# A nanobody against a nucleotidyltransferase domain-containing protein

The target is a nucleotidyltransferase domain-containing protein from a Deltaproteobacteria bacterium.

Target sequence: MRHIISLSSVKAIYLNREELLEELKKACEDALKKFPTIREILLFGSLARGEETGLSDIDLFIVAENLPDNPFERIKPYFDFFADRLKIGIDIIVVNPSEKENFKELLKNSLPLIVRSKEV

Starting nanobody, numbered sequentially along the chain: QVQLVESGGGSVQAGGSLRLSCAASGTISNILTVGWFRQAPGKEREGVAALNGFDDSTYYADSVKGRFTVSLDNAKNTVYLQMNSLKPEDTALYYCAASKYYGPFRPFLELFDYWGQGTQVTVSA

Folding the sequences together gives this model.
Amino acid sequence: MRHIISLSSVKAIYLNREELLEELKKACEDALKKFPTIREILLFGSLARGEETGLSDIDLFIVAENLPDNPFERIKPYFDFFADRLKIGIDIIVVNPSEKENFKELLKNSLPLIVRSKEV
Amino acid sequence: QVQLVESGGGSVQAGGSLRLSCAASGTISNILTVGWFRQAPGKEREGVAALNGFDDSTYYADSVKGRFTVSLDNAKNTVYLQMNSLKPEDTALYYCAASKYYGPFRPFLELFDYWGQGTQVTVSA
Repeated sequence: MRHIISLSSVKAIYLNREELLEELKKACEDALKKFPTIREILLFGSLARGEETGLSDIDLFIVAENLPDNPFERIKPYFDFFADRLKIGIDIIVVNPSEKENFKELLKNSLPLIVRSKEV
Repeated sequence: QVQLVESGGGSVQAGGSLRLSCAASGTISNILTVGWFRQAPGKEREGVAALNGFDDSTYYADSVKGRFTVSLDNAKNTVYLQMNSLKPEDTALYYCAASKYYGPFRPFLELFDYWGQGTQVTVSA
């Protein structure tokens, strides 16, 4: 199955799940450079389980430190970053490390995309 | 904290309409997503509809698309679920729920921090 994000402004055309995951991992590497407080990024939902329908959104779970209390301020920088690069629908959950423990069921079949080393 | 109070449930014949209300109070500036779930006897709680305050997007379960409409009255801090063309299969306890997260609404109950007590909807054949 083939996906076209935008005919006149497409940055990438994803031919299959593997190509999409490669572009997503690249975006995650760039995100670690821009956002020093990110500890991990995981993919969840249908794409992580290999059940994508071609119109599925990308479901991202971001664990980061020093997050603002305001929910809009918390998600906006990350949403803008990934939406600009991927040009495909995304859902994004942003939590601090202690909050991650509350999402055990959601993350059961997740795919880690990147993890920052603790040994810096 | 946030309190959610549902109202508008009741009994109706198939093909009828009902409008559910969910009044929100408390520290509502902490809420990003508001939605409706339902639970029929012996079934798991399922997502029905949601409205996301970040990008104003809406979500509807396939079973209710075209029949149900979610809307928000900011002046009253109230979320509505308009239910038209009701079927016996829509019989359930309906919950209003709220989340500080932006994410897929559907079965991820973990996203929702605040829940109402529920309002019963019964649709007779």

All structures and binding changes described here are computational predictions, not observations.

## L32I/L111H

The starting design is the first reference. Its Leu32, in CDR1, rests on target Pro71, Phe72 and Ile75, while Leu111, in CDR3, meets target Ile93 and Leu106. When L32I/L111H is introduced, the predicted complex is weaker. The mutant cannot be placed reliably; histidine may be too polar for its aliphatic neighbors.

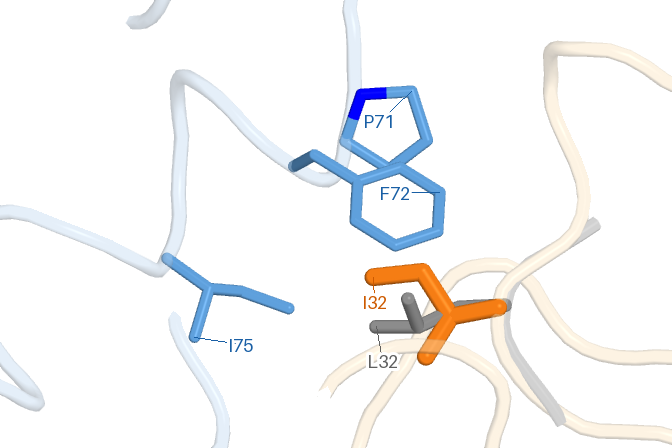
L32I beside target Pro71, Phe72 and Ile75, with the old side chain gray, the new one orange and target residues blue. Each close-up shows one of several predicted models, with close polar atoms joined by dashes; some don't hold up in repeat predictions, and the text doesn't count them.

## F54Y/G103W/F108S

Phe54, in CDR2, lies against target Phe72, Ile75, Lys76 and Phe79. In CDR3, Gly103 grazes target residues 91–93, and Phe108 covers target Phe44 and Leu106. According to the model, these mutations likely diminish binding greatly. No dependable pose emerges. Tryptophan may crowd the target's strand, while serine gives up a broad nonpolar surface.

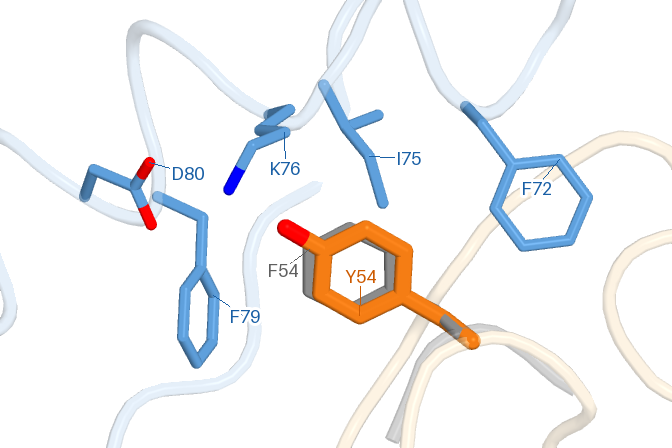
F54Y overlaid on the earlier pose, near target Phe72, Ile75, Lys76 and Phe79.

## P104G/F105R/F108R

In CDR3, Pro104 touches target Phe44, Asp59 and Asp91, Phe105 has no steady partner, and Phe108 covers target Phe44 and Leu106. On trying this mutant, binding rises in the model, and it becomes the reference.

Arg108 stays against target Phe44 and forms salt bridges with Asp59 and Asp91, while Gly104 and Arg105 only brush target Asp91. Supplying positive charge to an acidic patch plausibly explains the gain, though the three mutations cannot be separated.

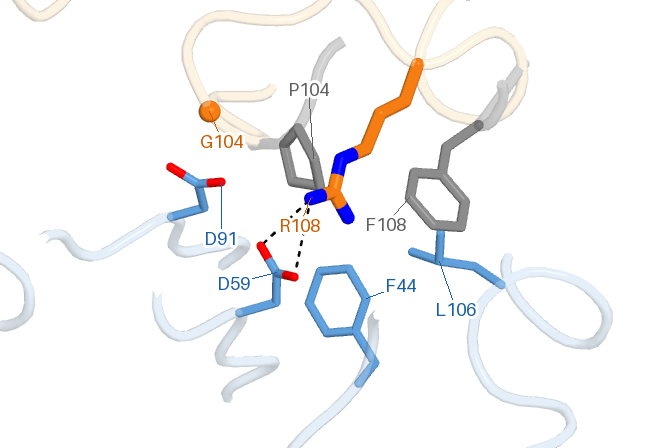
F108R and P104G with target Phe44, Asp59, Asp91 and Leu106.

## L32R/Y102K/R105Q

Leu32 now touches target Pro71, Tyr102 in CDR3 leans on target Phe79, and Arg105 skirts target Asp91. With these mutations in place, the target is predicted to be engaged far worse than by the reference. The pose is uncertain. Two charges land at nonpolar contacts and another leaves the acidic patch, any of which could be costly.

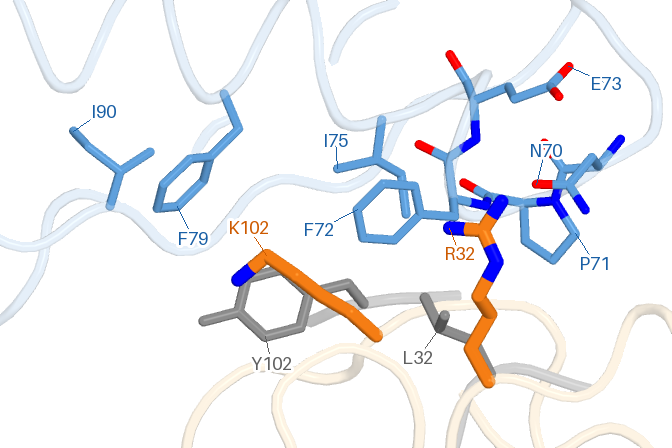
Y102K and L32R overlaid on the earlier pose, near target Pro71, Phe72, Ile75 and Phe79.

## L32Y/L109P

Leu32 contacts target Pro71, whereas Leu109 in CDR3 has no lasting partner. Checked in silico, the pair looks like a major downgrade, with no trustworthy pose. Proline restricts the backbone and removes an amide hydrogen, so it might distort CDR3 without touching the target.

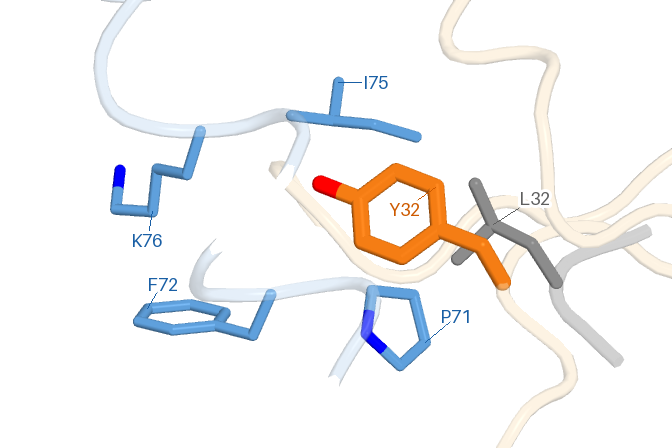
L32Y near target Pro71, Phe72, Ile75 and Lys76.

## L32Y/G53R/Y101K

Leu32 meets target Pro71, and Gly53 in CDR2 grazes target Phe72. Tyr101 in CDR3 lies on target Val95 and Phe103 and hydrogen-bonds to Glu99. The combination seems to enhance predicted affinity and becomes the reference.

The pose shifts. Tyr32 spans target Pro71, Phe72 and Ile75, Arg53 rests on target Phe72, and Lys101 takes over from the binder's Lys100 in a salt bridge to target Glu99. The binder's Tyr102 gains a backbone hydrogen bond with target Val94. Broader helix coverage and strand pairing may both contribute. Tyr32 is evidently tolerated here, which casts suspicion on Pro109 in the previous mutant.

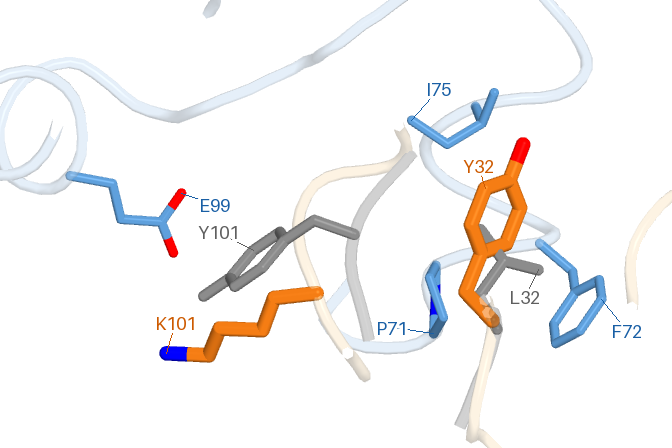
Y101K and L32Y with target Pro71, Phe72, Ile75 and Glu99, the old binder laid onto the new pose.

## K101Y/R105F/R108Y

Lys101 pairs with target Glu99. Arg105 touches target Phe79 and Asp91, and Arg108 bridges to target Asp59 beside Phe44 and Leu106. When all three turn aromatic, the predicted complex is much weaker and its geometry unsettled. Rings offer bulk but cannot replace the charge pairing, which probably accounts for the loss.

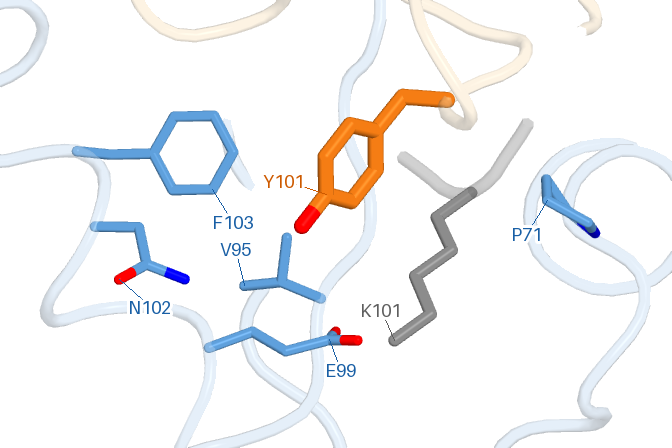
K101Y near target Val95, Glu99, Asn102 and Phe103.

## I28T/S99N

Neither Ile28 in CDR1 nor Ser99 in CDR3 contacts the target steadily. From what the model says, the pair likely enhances binding, and it becomes the reference.

The new residues make no steady contact either. Elsewhere, the binder's Arg105 leaves target Phe79 and gains salt bridges to Asp57 and Asp91, and its Lys101 settles against target Arg74. An indirect effect on loop shape is possible, but the contacts do not show how.

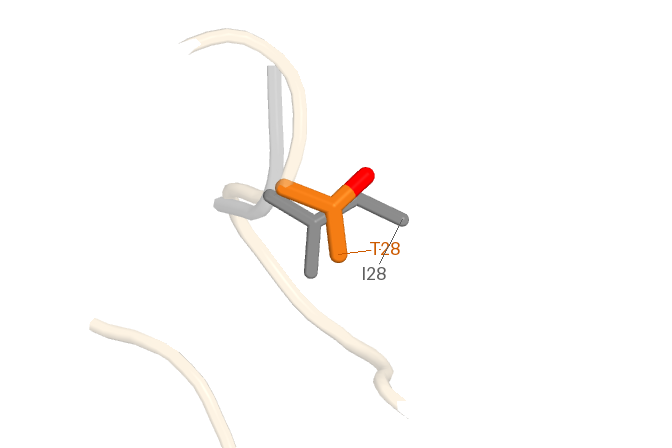
I28T, with no target residue close enough to draw.

## F54W/R105S/E110W

Phe54 sits on target Phe72, Lys76 and Phe79, and Arg105 bridges target Asp57 and Asp91. Glu110 in CDR3 touches target Phe103 and hydrogen-bonds to the backbone of Leu106. With this mutant, modelled binding drops steeply, and no clear pose remains. Serine cannot replace the arginine's salt bridges, and either tryptophan may be too large.

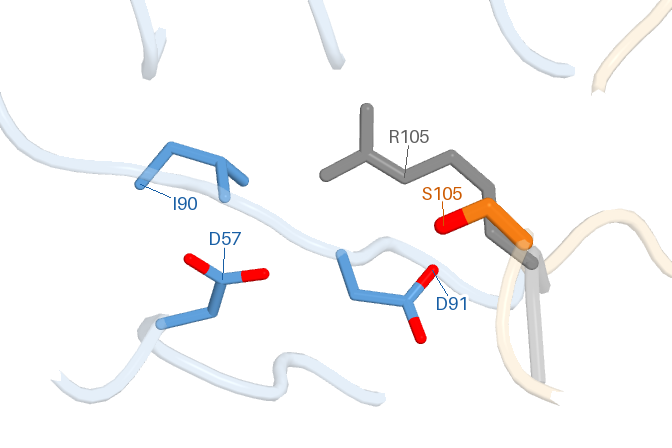
R105S near target Asp57, Ile90 and Asp91.

## S29R/R53Y/K100F

Ser29 in CDR1 just reaches target Phe72, Arg53 rests on that ring, and Lys100 in CDR3 skims target Asp69 and Pro71. With these replacements, predicted engagement is far poorer than the reference's.

All three new side chains make only glancing contact. The binder's Phe54 loses target Phe79, which Arg105 regains while dropping its bonds to target Asp57 and Ile90. Changes at the rim may thus unsettle the center.

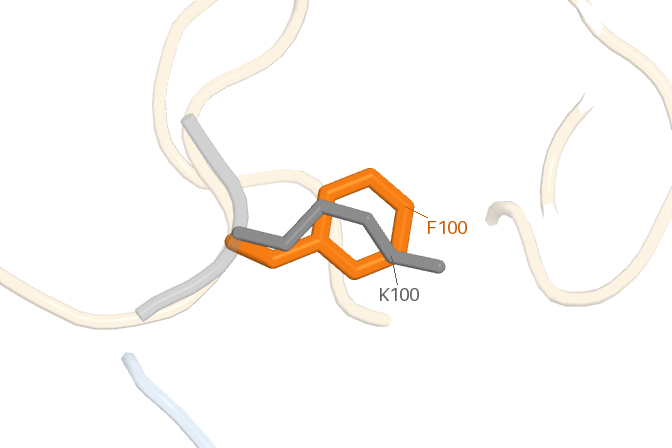
K100F, with no target residue near enough to show.

## I31L/Y32L/Y102Q

Ile31 in CDR1 brushes target Phe72, and Tyr32 covers target Pro71, Phe72 and Ile75. Tyr102 lies along target Glu99 and Phe103, its backbone bonded to Val94. Computationally, this mutant looks like a large step down.

Both leucines keep their predecessors' partners, and Gln102 retains the backbone bond. Target Asp91 trades its salt bridge from the binder's Arg105 to Arg108. Losing two aromatic rings may loosen the fit, but the contacts explain little of the decline.

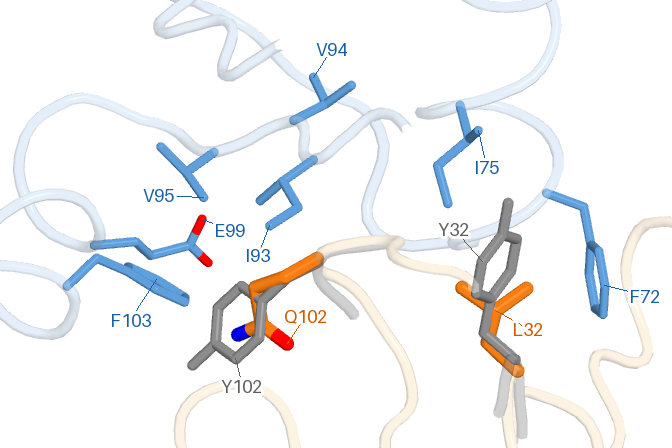
Y102Q and Y32L with target Phe72, Ile75, Val94, Val95 and Phe103.

## F54M/G104Y

Phe54 contacts target Phe72, Lys76 and Phe79, while Gly104 shares a backbone hydrogen bond with target Ile92. The two mutations seem to diminish predicted affinity sharply.

Met54 loses target Lys76. Tyr104 keeps the backbone bond, fills space around target Phe44, Asp91 and Ile93, and hydrogen-bonds to Asp59. Meanwhile, target Asp59 switches its salt bridge from the binder's Arg108 to Arg106. Added contacts need not help: the tyrosine may displace a better partner, or methionine may cover the helix less well.

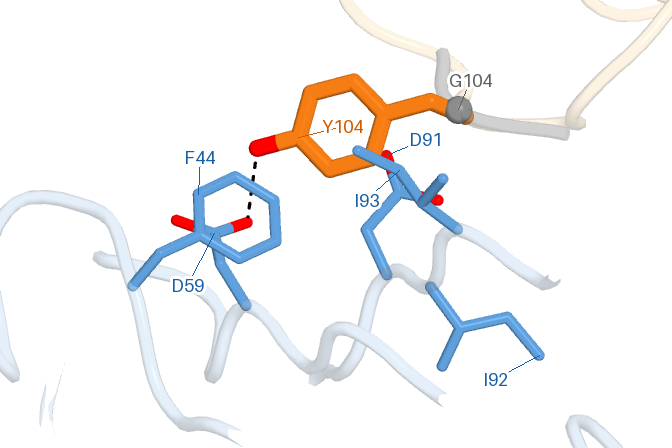
G104Y among target Phe44, Asp59, Asp91, Ile92 and Ile93.

## R105D/E110K

Arg105 pairs with target Asp57 and Asp91, and Glu110 bonds to the backbone of target Leu106. When both charges are reversed, the computed complex is far weaker and lacks a credible pose. Aspartate at 105 would face the target's own carboxylates, making repulsion a likely cause.

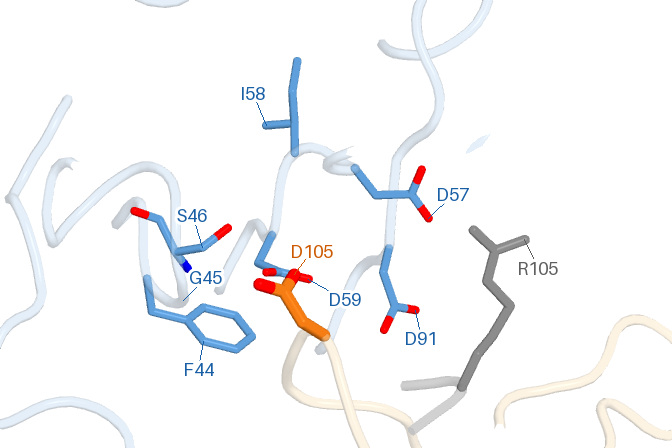
R105D overlaid on the earlier pose, near target Asp57, Asp59 and Asp91.

## S29F/R105D

Ser29 lightly touches target Phe72, and Arg105 holds target Asp57 and Asp91. The model indicates that this pair likely reduces binding severely, again leaving the pose unresolved. R105D is common to this mutant and the previous one, which strengthens the case for repulsion without isolating it.

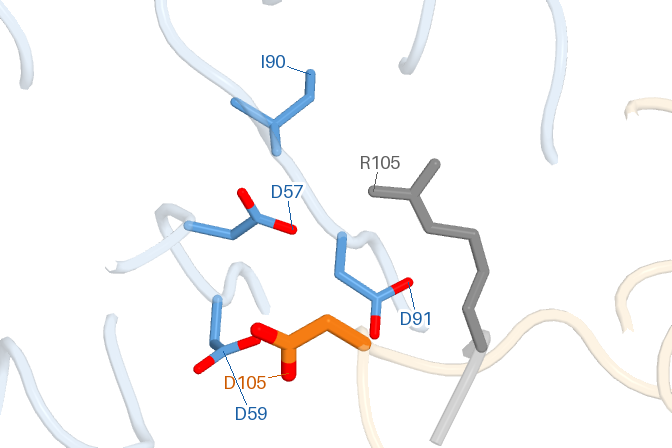
R105D superposed on the earlier pose, with target Asp57, Asp59, Ile90 and Asp91.

## R53K/G104E/R105K

Arg53 rests on target Phe72, and Gly104 bonds to target Ile92. Besides its salt bridges, Arg105 hydrogen-bonds to the backbone of target Ile90. On testing the triple mutant, modelled binding falls a long way, and its placement is doubtful. Glu104 brings negative charge to the acidic patch, and lysine, though positive, may not reproduce arginine's spread of hydrogen bonds.

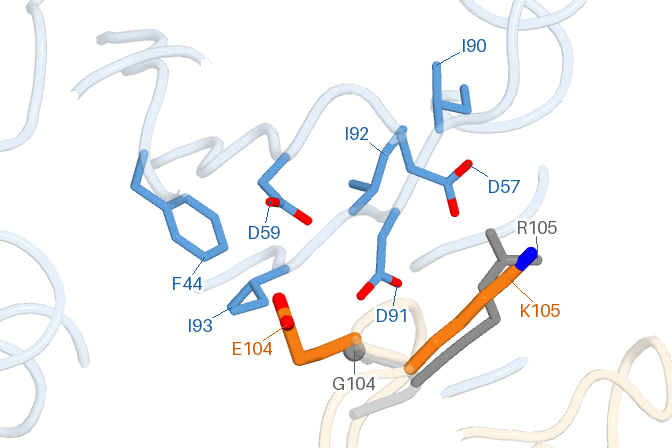
R105K and G104E overlaid on the earlier pose, near target Asp57, Asp59, Asp91 and Ile92.

## Y32F/E110K

Tyr32 covers target Pro71, Phe72 and Ile75, while Glu110 touches target Phe103 and bonds to the backbone of Leu106. With both mutations in place, the target is predicted to be held much less well than by the reference.

Phe32 keeps the same partners, although the binder's Asn30 loses target Pro71. Lys110 still touches target Phe103 but lacks the hydrogen bond. That loss is the likelier cause, since a carboxylate can accept a bond from a backbone amide and lysine's amine cannot.

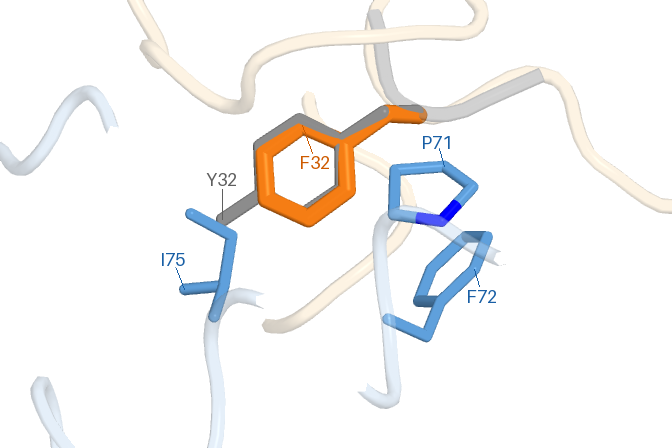
Y32F against target Pro71, Phe72 and Ile75.

## G103S/G104V

Gly103 passes close to target Ile75, Ile92 and Ile93, and Gly104 pairs with the backbone of target Ile92. In silico, this looks like a severe downgrade, with no convincing pose. The glycines probably let CDR3 approach the strand closely, which added side chains could hinder.

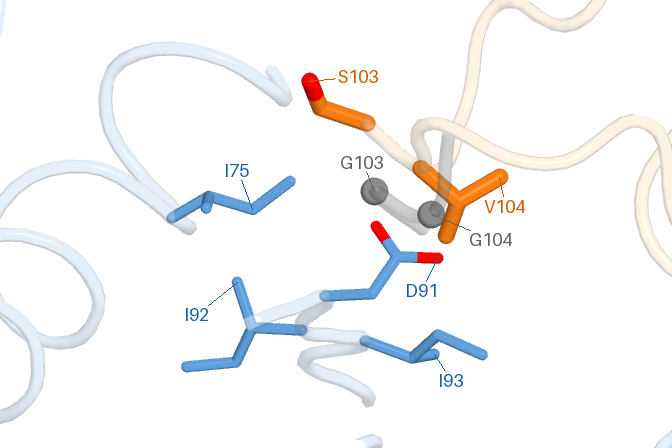
G103S and G104V near target Ile75, Asp91, Ile92 and Ile93.

## The resulting design

The best design carries I28T/L32Y/G53R/S99N/Y101K/P104G/F105R/F108R. It is predicted to bind far better than the start, with a confidently modelled interface.

Final sequence: QVQLVESGGGSVQAGGSLRLSCAASGTTSNIYTVGWFRQAPGKEREGVAALNRFDDSTYYADSVKGRFTVSLDNAKNTVYLQMNSLKPEDTALYYCAANKKYGGRRPRLELFDYWGQGTQVTVSA

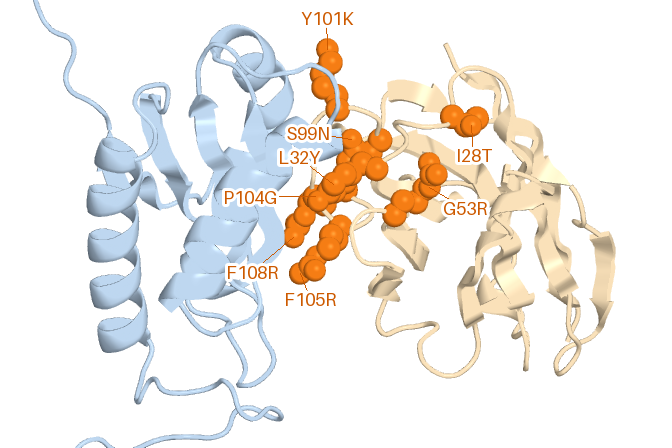
The final complex, with the target pale blue, the binder pale orange and side chains that differ from the start as orange spheres.

## What the target wants

The predictions favor positive charge facing the target's acids: binder Arg105 at Asp57 and Asp91, Arg108 at Asp59, and Lys101 at Glu99. Between these positions, binder Gly103 and Gly104 keep CDR3 slim, and the backbones of Gly104 and Tyr102 pair with target Ile92 and Val94.

On the target's helical surface from Pro71 to Phe79, they favor broad side chains, namely binder Tyr32, Arg53 and Phe54. Near target Phe103, they favor a hydrogen-bond acceptor at binder position 110 for the backbone of target Leu106, and a nonpolar residue at 111 against target Ile93.

They disfavor acids at binder positions 104 and 105, loss of the arginines, bulk at the two glycines, lysine at 110 and probably proline at 109. Because every mutant combines changes, these preferences are inferences from the pattern as a whole.